# A nanobody against a Rieske domain-containing protein

A lone tyrosine was the only aromatic residue at this site on the target, a Rieske domain-containing protein. It sat on a strand, sharing the surface with a short helical stretch, several aliphatic side chains and a number of aspartates and glutamates. The binder was a 120-residue nanobody. All structures and binding effects described here were predicted by computation, and none was measured.

Target sequence: MFIALERLINLDEGYRRSFQVAGRSLLLLVVEGQPVLLENRCPHQGASLHDASLQGRVLRCARHGVEFDLRSGQALNAQCTGLSLLHTAYDGDRIGVDL

Starting nanobody: DVQLVESGGGLVQAGGSLGLSCAASGTRYVIYLMGWYRQAPGKQREMVATSAISGRITYADSAKGRFTISRDNAKNTVYLQMNSLKPEDTAVYYCNYVVYRKGVGEVAYWGQGTQVTVSS

Folding the sequences together gives this model.
């Protein structure tokens, strides 16, 4: 089931937006020309990642400063599970997710 | 901005094969369409194959069954495998990338081209 999130024309560098999809909070980012879709929940203690800082491909949770690599999802400075990364899907001029 | 670098062209005998590649640098934009076009002397530039970010692939009739386009989104690279080459495939081959730029709209980028020559 494809669920549209955003138009491709709106995806520019630095894009960040959260979405409520099927009871889940998802975060869509564009970093170095690559769309990244993830659950909007820090694996450390569940804080929203909406306000996380971003340096290159490293996402830093605002609550406790845990840093994650956006390519692998792995935590870089803490012992916790990684980000929940989702595959992006496309239909026409839209990016979304298959759930 | 986006800079495109083509490689893989050259001289080949009829019936032979060549693989082309094109890598983009300056990767600030999501590239939603990658493609290959060609222009023979005295002719207009024509589409050979395109690959959308969705996975949709389109071939010109002259390319179907002989050419295969593929793309690597992580490397922003598009490929064209050309088999069973004919003298009429002789042309300059151009890669083409299409992005959306906020405030501008759809923007196409073109490589400088790579010569493919097929001798009989």

Residues are numbered sequentially along each chain, without an antibody scheme. A script chose the swaps, all in the binder, and each design was built from and compared with the incumbent, the best design up to that point.

## 1. Ser54Asp and Tyr100Leu

Ser54Asp in CDR2 and Tyr100Leu in CDR3 were predicted to improve binding greatly. The starting nanobody could not be placed reliably on the target. Now Leu100 rested against target Ile9, a natural aliphatic pairing, while Asp54 lay against target Tyr90 and Asp91 and hydrogen-bonded to the Gly92 backbone. That bond may have offset the repulsion between the neighbouring aspartates. Neither swap could be credited alone, and both were carried forward.

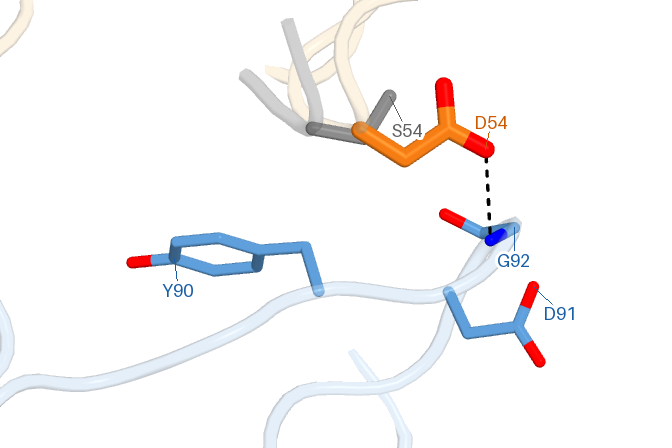
Ser54Asp is shown with the old side chain in gray, the new one in orange, and target Tyr90, Asp91 and Gly92 in blue. These views use one predicted model apiece and draw its polar contacts as dashes; the text goes by what most predictions agree on, which may be fewer bonds.

## 2. Arg56His and Leu100Arg

With Arg56His in CDR2 and Leu100Arg, predicted binding was far weaker, and the incumbent stayed. No dependable binding arrangement emerged. Arg56 had only grazed target Gly92, whereas Leu100 had covered target Ile9, so putting a charge against that hydrophobic side chain seemed the likelier cause.

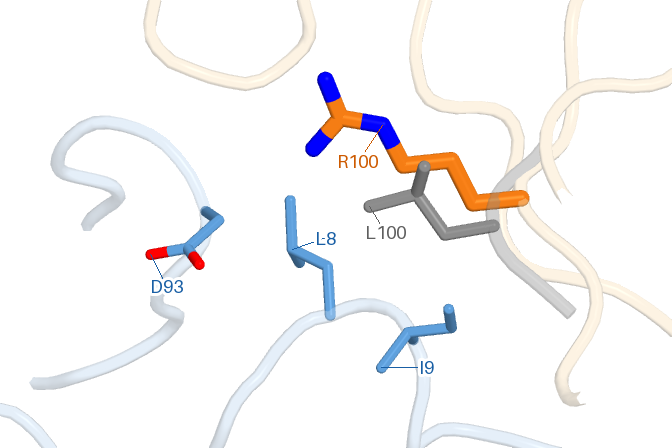
Leu100Arg is shown with target Leu8, Ile9 and Asp93.

## 3. Tyr29Leu and Gly105Trp

The modelled interface deteriorated sharply after Tyr29Leu in CDR1 and Gly105Trp in CDR3, leaving the nanobody's position uncertain. Tyr29 had brushed target Leu11, Asp12 and Gly33, and Gly105 had no regular partner. Such sparse contacts did not explain the loss, although tryptophan may have crowded or stiffened the loop. Both swaps were dropped.

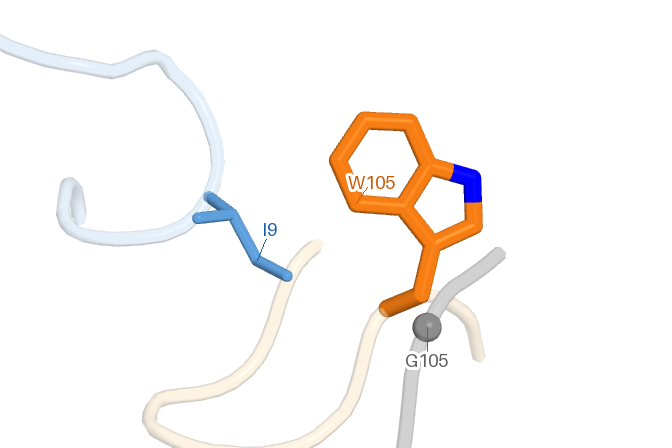
Gly105Trp appears with target Ile9.

## 4. Leu100Phe and Gly105Glu

Leu100Phe and Gly105Glu lowered predicted affinity and were not kept. Phe100 reached beyond target Ile9 to Leu8 and Asp93, and Glu105 skimmed Ile9. Binder Arg56 also gained a salt bridge to target Asp91, and binder Lys102 met target Asn10. Wider contact thus brought no benefit, perhaps because the ring fitted poorly or the added acid disliked an acidic surface.

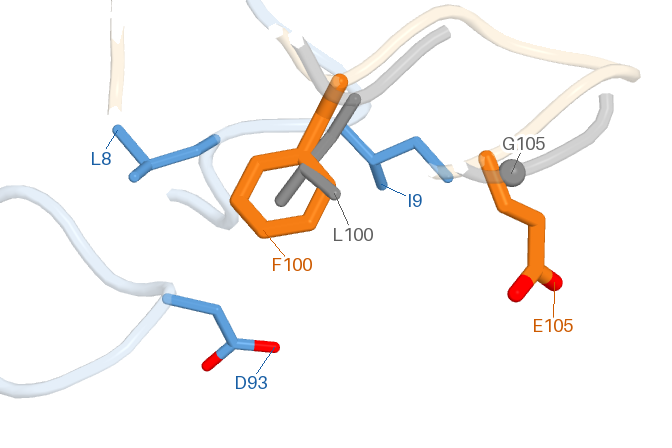
Leu100Phe and Gly105Glu are drawn with target Leu8, Ile9 and Asp93.

## 5. Asp54Ser and Arg56Thr

The CDR2 swaps Asp54Ser and Arg56Thr were predicted to impair binding. Ser54 kept only a faint touch on target Tyr90, giving up the Asp91 contact and the Gly92 backbone hydrogen bond, while Thr56 lost arginine's marginal reach to Gly92. Relief from charge repulsion apparently did not repay these losses, and the incumbent stood.

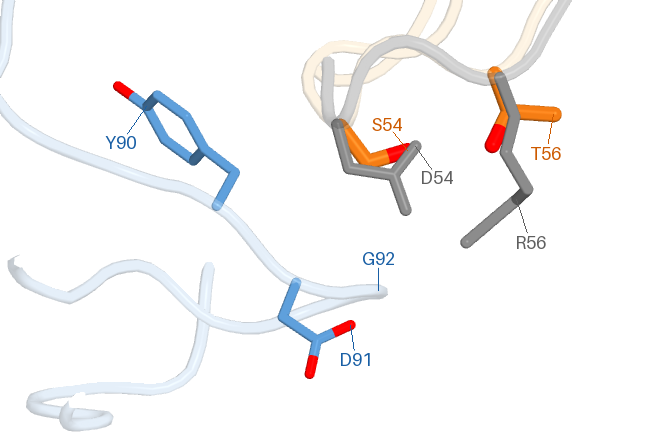
Asp54Ser and Arg56Thr are shown with target Tyr90, Asp91 and Gly92.

## 6. Asp54Ser and Thr58Asn

Pairing Asp54Ser with Thr58Asn, also in CDR2, gave weaker predicted binding, and neither was retained. Ser54 sat against target Tyr90 but again lacked the bond to Gly92. Position 58 made no lasting contact with either side chain. Together with design 5, this suggested that aspartate suited position 54 better than serine.

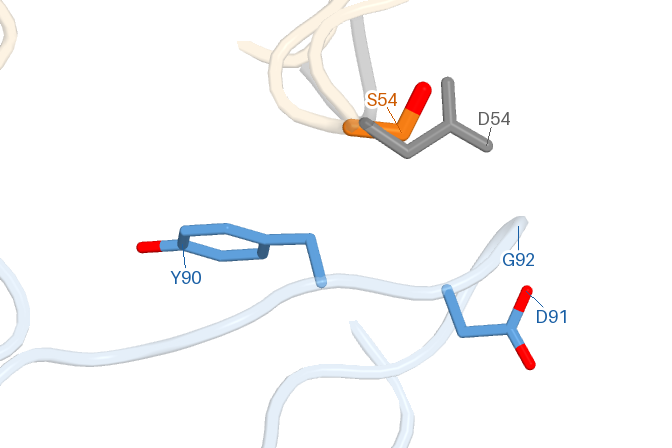
Asp54Ser appears with target Tyr90, Asp91 and Gly92.

## 7. Tyr29Val and Ile53Phe

Predicted affinity after Tyr29Val and the CDR2 swap Ile53Phe was far lower, and the complex could no longer be modelled with confidence. Ile53 had leaned on target Tyr90, where a phenyl ring may have been too bulky. However, design 3 had also lost its placement with an aliphatic residue at position 29, so either swap could have been responsible. Both were discarded.

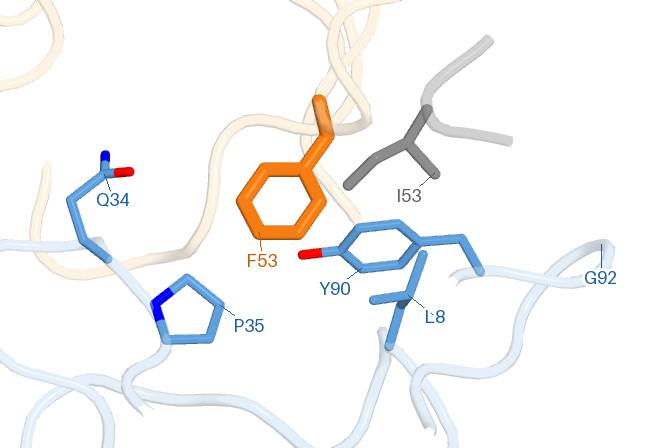
Ile53Phe is drawn with target Leu8, Gln34, Pro35, Tyr90 and Gly92.

## 8. Tyr29Arg and Glu106Lys

Tyr29Arg and the CDR3 swap Glu106Lys strengthened predicted binding, and this design became the incumbent. Where tyrosine had made glancing contacts, Arg29 formed a salt bridge with target Asp12 and a hydrogen bond to the Ile9 backbone. Binder Lys102 gained a hydrogen bond to target Asn10, although binder Arg28 lost its backbone bond with target Glu13 and binder Val30 left target Leu11. Position 106 stayed clear of the target, making arginine the likelier contributor, but a more positive overall charge may also have helped.

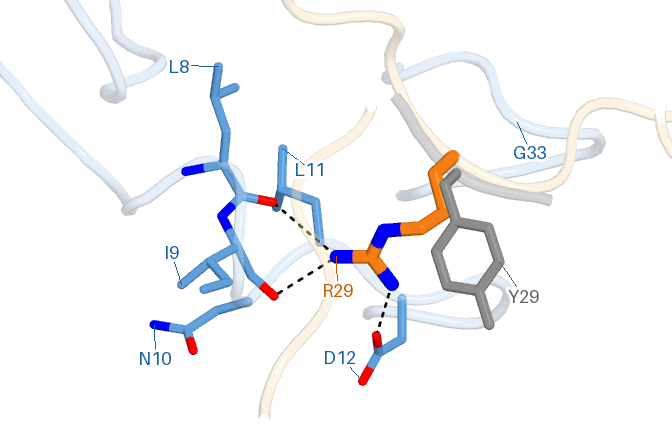
Tyr29Arg is shown with target Leu8 through Asp12 and Gly33.

## 9. Ile53Leu and Leu100Met

Ile53Leu and Leu100Met were predicted to impair binding severely and were dropped. Leu53 kept target Tyr90 and added Leu8, while Met100 kept target Ile9 and added Asp93. Binder Arg28 recovered its backbone bond, but binder Tyr32 and Asp54 lost their respective contacts with target Asp93 and Asp91. Both swaps preserved hydrophobicity, which pointed to side-chain shape as the problem.

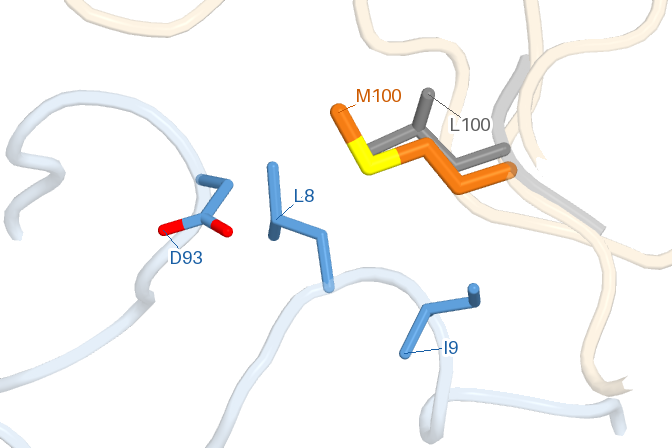
Leu100Met appears with target Leu8, Ile9 and Asp93.

## 10. Arg29Tyr and Arg56Thr

With Arg29Tyr and Arg56Thr, the modelled interface deteriorated greatly, so the incumbent remained. Tyr29 merely brushed target Gly33, without arginine's bonds to Asp12 and Ile9, and Thr56 found no consistent partner. The nanobody moved, separating its Tyr32 from target Asp93 and its Asp54 from target Asp91. Binder Val30 now met target Leu11 and Val30, and binder Arg28 regained its backbone bond, but these gains did not compensate.

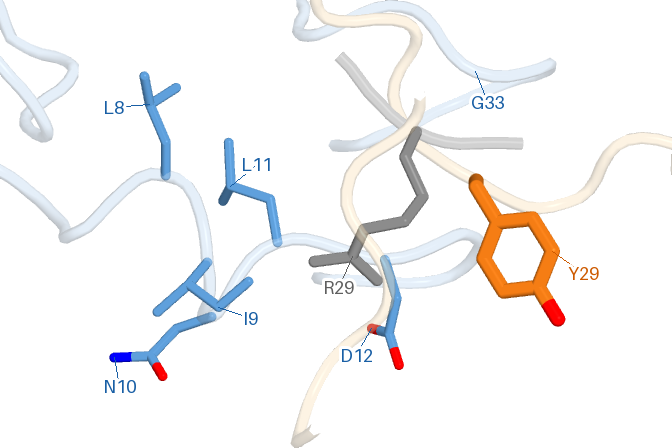
Arg29Tyr is drawn with target Leu8 through Asp12 and Gly33.

## 11. Arg28Lys and Leu100Tyr

Arg28Lys in CDR1 and Leu100Tyr gave lower predicted affinity and were set aside. Lys28 lay against target Glu13 as arginine had. Tyr100 spread over target Leu8, Ile9 and Asp93, while binder Tyr32 lost Asp93 and binder Lys102 lost its bond to target Asn10. As with methionine, a longer reach from position 100 may have displaced Tyr32.

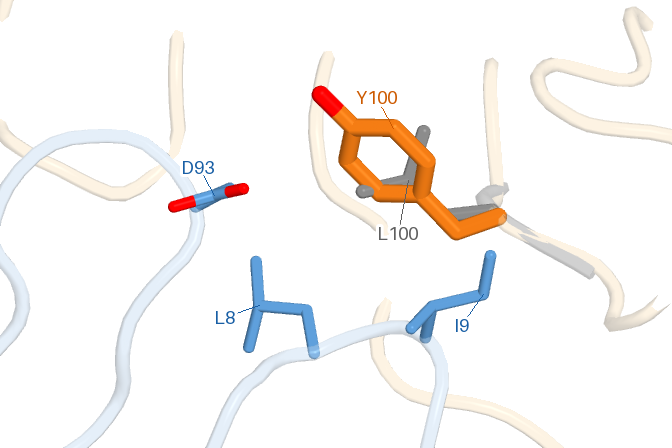
Leu100Tyr is shown with target Leu8, Ile9 and Asp93.

## 12. Val30Ala and Leu100Pro

After Val30Ala in CDR1 and Leu100Pro, predicted binding was much weaker, with no trustworthy placement, and both were rejected. Binder Val30 had rested on target Pro35, and Leu100 on target Ile9. Shortening both probably removed useful hydrophobic surface, and proline may also have distorted CDR3.

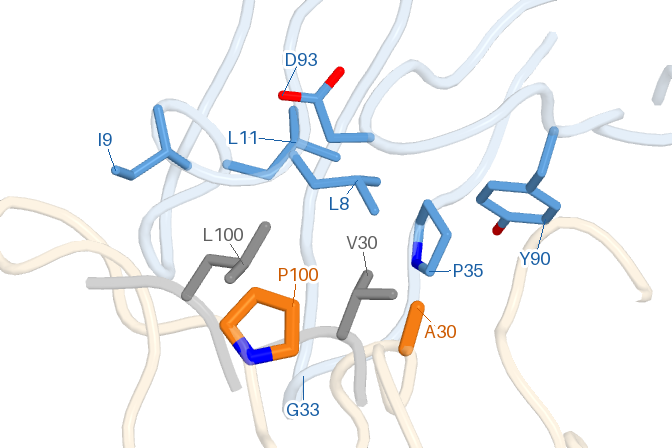
Val30Ala and Leu100Pro, laid onto the incumbent's pose, appear with target residues including Leu8, Ile9, Pro35 and Tyr90.

## 13. Arg29Tyr and Val104Leu

Arg29Tyr with the CDR3 swap Val104Leu was predicted to impair binding, leaving the incumbent in place. Tyr29 traded the salt bridge and backbone bond for light touches on target Leu11, Asp12 and Gly33. Binder Val30 gained target Leu11, and binder Tyr32 lost target Asp93. Since position 104 stayed off the target and Lys106 was still present, this supported a contribution from Arg29 itself.

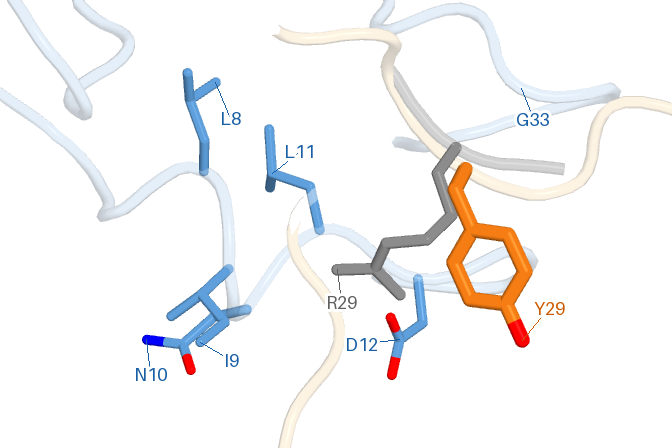
Arg29Tyr appears with target Leu8 through Asp12 and Gly33.

## 14. Thr27Phe and Ile53Val

With Thr27Phe in CDR1 and Ile53Val, predicted affinity was higher, and both swaps passed into the incumbent. Phe27 skimmed target Glu32 and Gly33 just as threonine had, and Val53 preserved the contact with target Tyr90. Binder Val30 newly reached target Leu8. The smaller residue at position 53 may have let the loops settle more snugly, but the contacts did not reveal which swap mattered.

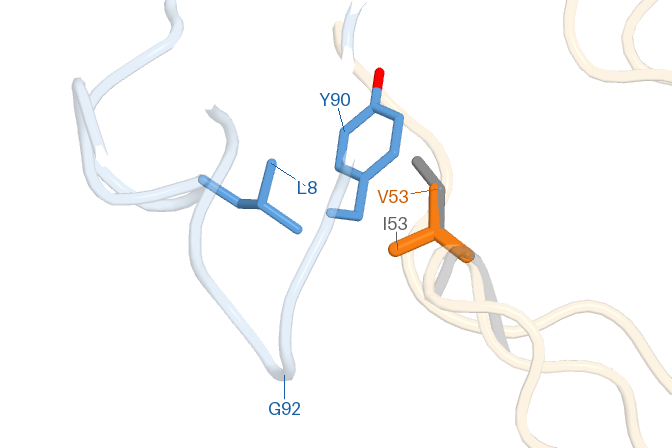
Ile53Val is drawn with target Leu8, Tyr90 and Gly92.

## 15. Phe27Ser and Arg28Asn

The modelled interface deteriorated with Phe27Ser and Arg28Asn, and neither was kept. Position 27 retained its light contacts. The incumbent's Arg28 had lain along target Glu13 and formed a salt bridge with it, whereas the shorter, neutral Asn28 only grazed target Leu11, Glu13, Val30 and Gly33. Binder Arg29 also lost its backbone hydrogen bond, which in this incumbent went to target Leu8. These polar losses offered the simplest explanation.

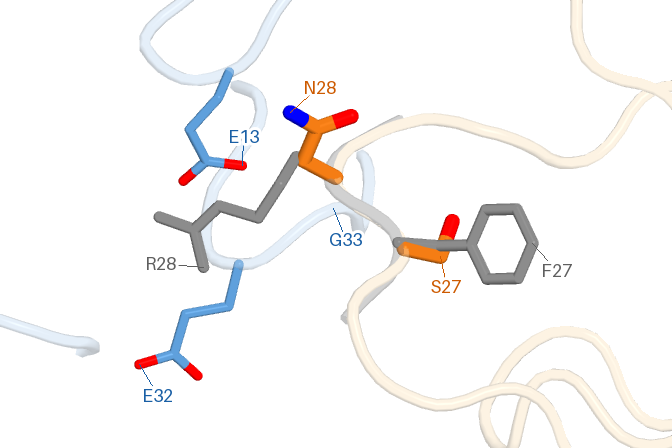
Arg28Asn and Phe27Ser are shown with target Glu13, Glu32 and Gly33.

## 16. Arg29Phe and Asp54Ala

Arg29Phe and Asp54Ala made predicted binding far weaker and were discarded. Phe29 hovered by target Leu11, Asp12 and Gly33 without arginine's salt bridge or hydrogen bond. Ala54 still touched target Tyr90 and Asp91 but made no bond to Gly92. Although binder Val30 gained target Leu11, nonpolar contact seemed a poor substitute for polar anchors in both loops.

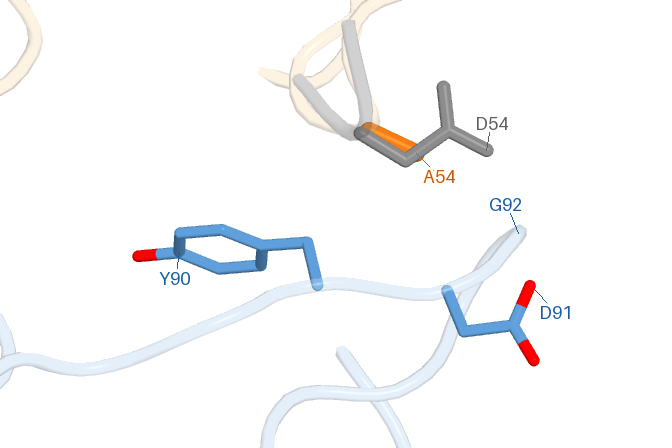
Asp54Ala appears with target Tyr90, Asp91 and Gly92.

## 17. Arg29Lys and Leu100Lys

With Arg29Lys and Leu100Lys, predicted affinity was much lower, and the incumbent held. Lys29 kept the bridge to target Asp12 and bonded to the backbones of Leu8, Ile9 and Leu11. Lys100 kept target Ile9 and formed a salt bridge with Asp93, while binder Arg28 regained its backbone bond. These favourable-looking contacts did not explain the outcome. The cost may have come from placing a charge beside Ile9, losing the incumbent Leu100's contact with target Leu8, or parting binder Tyr32 from Asp93.

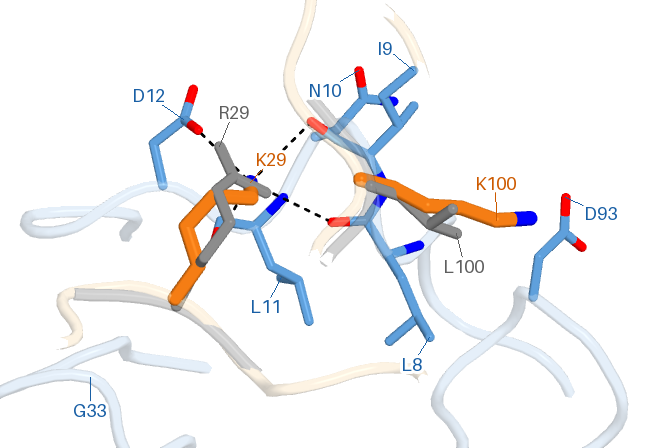
Arg29Lys and Leu100Lys are drawn with target Leu8 through Asp12, Gly33 and Asp93.

## 18. Phe27Leu and Arg29Tyr

Phe27Leu and Arg29Tyr weakened predicted binding and were not adopted. Leu27 lost the faint contact with target Glu32 and Gly33. Tyr29 brushed target Asp12 and Gly33, forfeiting the salt bridge and the bond to the Leu8 backbone. This agreed with the earlier returns to tyrosine, though position 27 may have shared the blame.

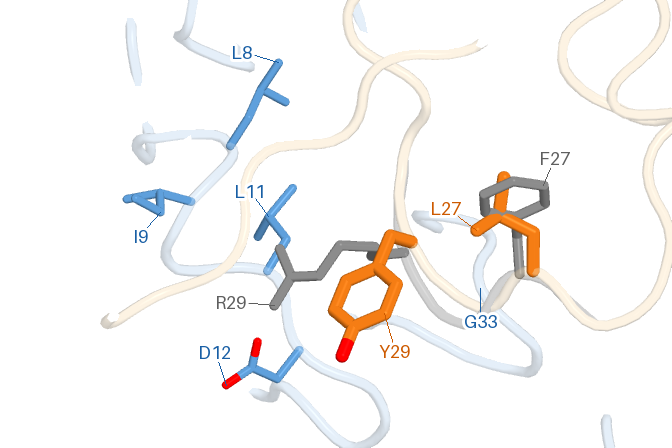
Arg29Tyr and Phe27Leu are shown with target Leu8, Ile9, Leu11, Asp12 and Gly33.

## 19. Arg29Glu and Tyr32Trp

The CDR1 swaps Arg29Glu and Tyr32Trp were predicted to impair binding greatly and were rejected. Glu29 lost arginine's bonds and made only tenuous contact with target Leu11, Asp12 and Gly33, probably facing repulsion from Asp12. Trp32 lay against target Leu8 in place of Asp93. Either change could have hurt, and the return of binder Arg28's backbone bond to target Glu13 was not enough.

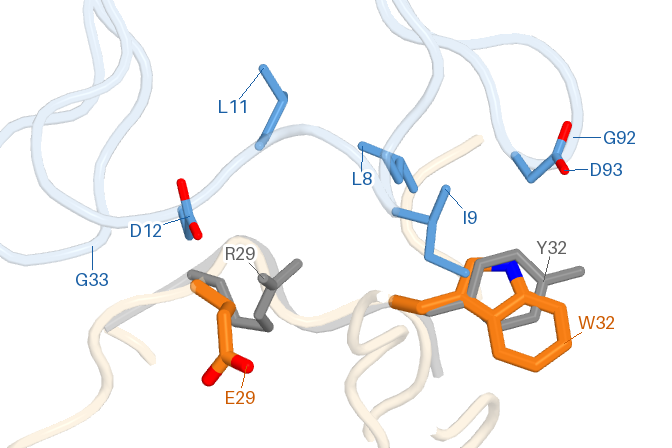
Arg29Glu and Tyr32Trp appear with target residues including Leu8, Leu11, Asp12, Gly33 and Asp93.

## The resulting nanobody

Design 14 was the best overall, with a confidently modelled interface and far stronger predicted binding than the start. It carried Thr27Phe, Tyr29Arg, Ile53Val, Ser54Asp, Tyr100Leu and Glu106Lys.

Final nanobody: DVQLVESGGGLVQAGGSLGLSCAASGFRRVIYLMGWYRQAPGKQREMVATSAVDGRITYADSAKGRFTISRDNAKNTVYLQMNSLKPEDTAVYYCNYVVLRKGVGKVAYWGQGTQVTVSS

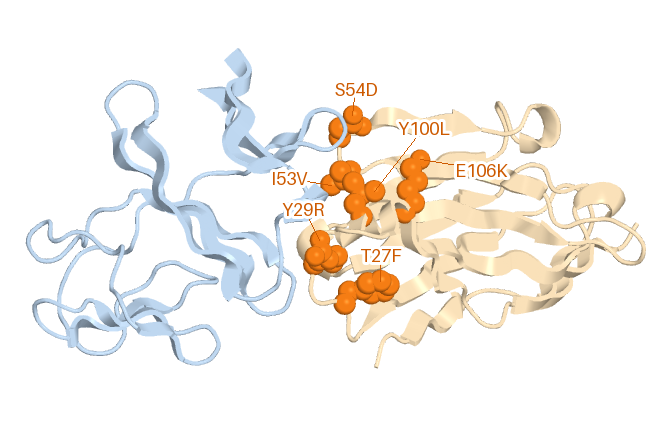
The whole complex shows the target in pale blue and the binder in pale orange, with side chains that differ from the start as orange spheres.

## What the target wanted

Because swaps always came in pairs, preferences at single positions remained inferences. In CDR1, the predictions favoured arginines at positions 28 and 29, facing target Glu13 and Asp12, with Arg29 also bonding to the target backbone. In CDR2 they favoured aspartate at position 54, bonded to the target Gly92 backbone despite nearby Asp91.

The hydrophobic contacts were best served by modest, branched side chains: binder Val30 against target Leu8, Pro35 and Tyr90, binder Val53 against Tyr90, and binder Leu100 against Leu8 and Ile9. Binder Tyr32 on target Asp93, binder Lys102 bonded to target Asn10, and a backbone hydrogen bond from framework Asn73 to target Gln34 completed the interface, although positions 73 and 102 were never varied.

The predictions disfavoured designs with neutral or acidic residues at position 29, serine or alanine at 54, leucine or phenylalanine at 53, and aromatic, basic, methionine or proline residues at 100. Extra contacts alone were a poor guide. What the predictions favoured was positive charge directed at target Asp12 and Glu13, with compact aliphatic side chains over target Leu8, Ile9 and Tyr90.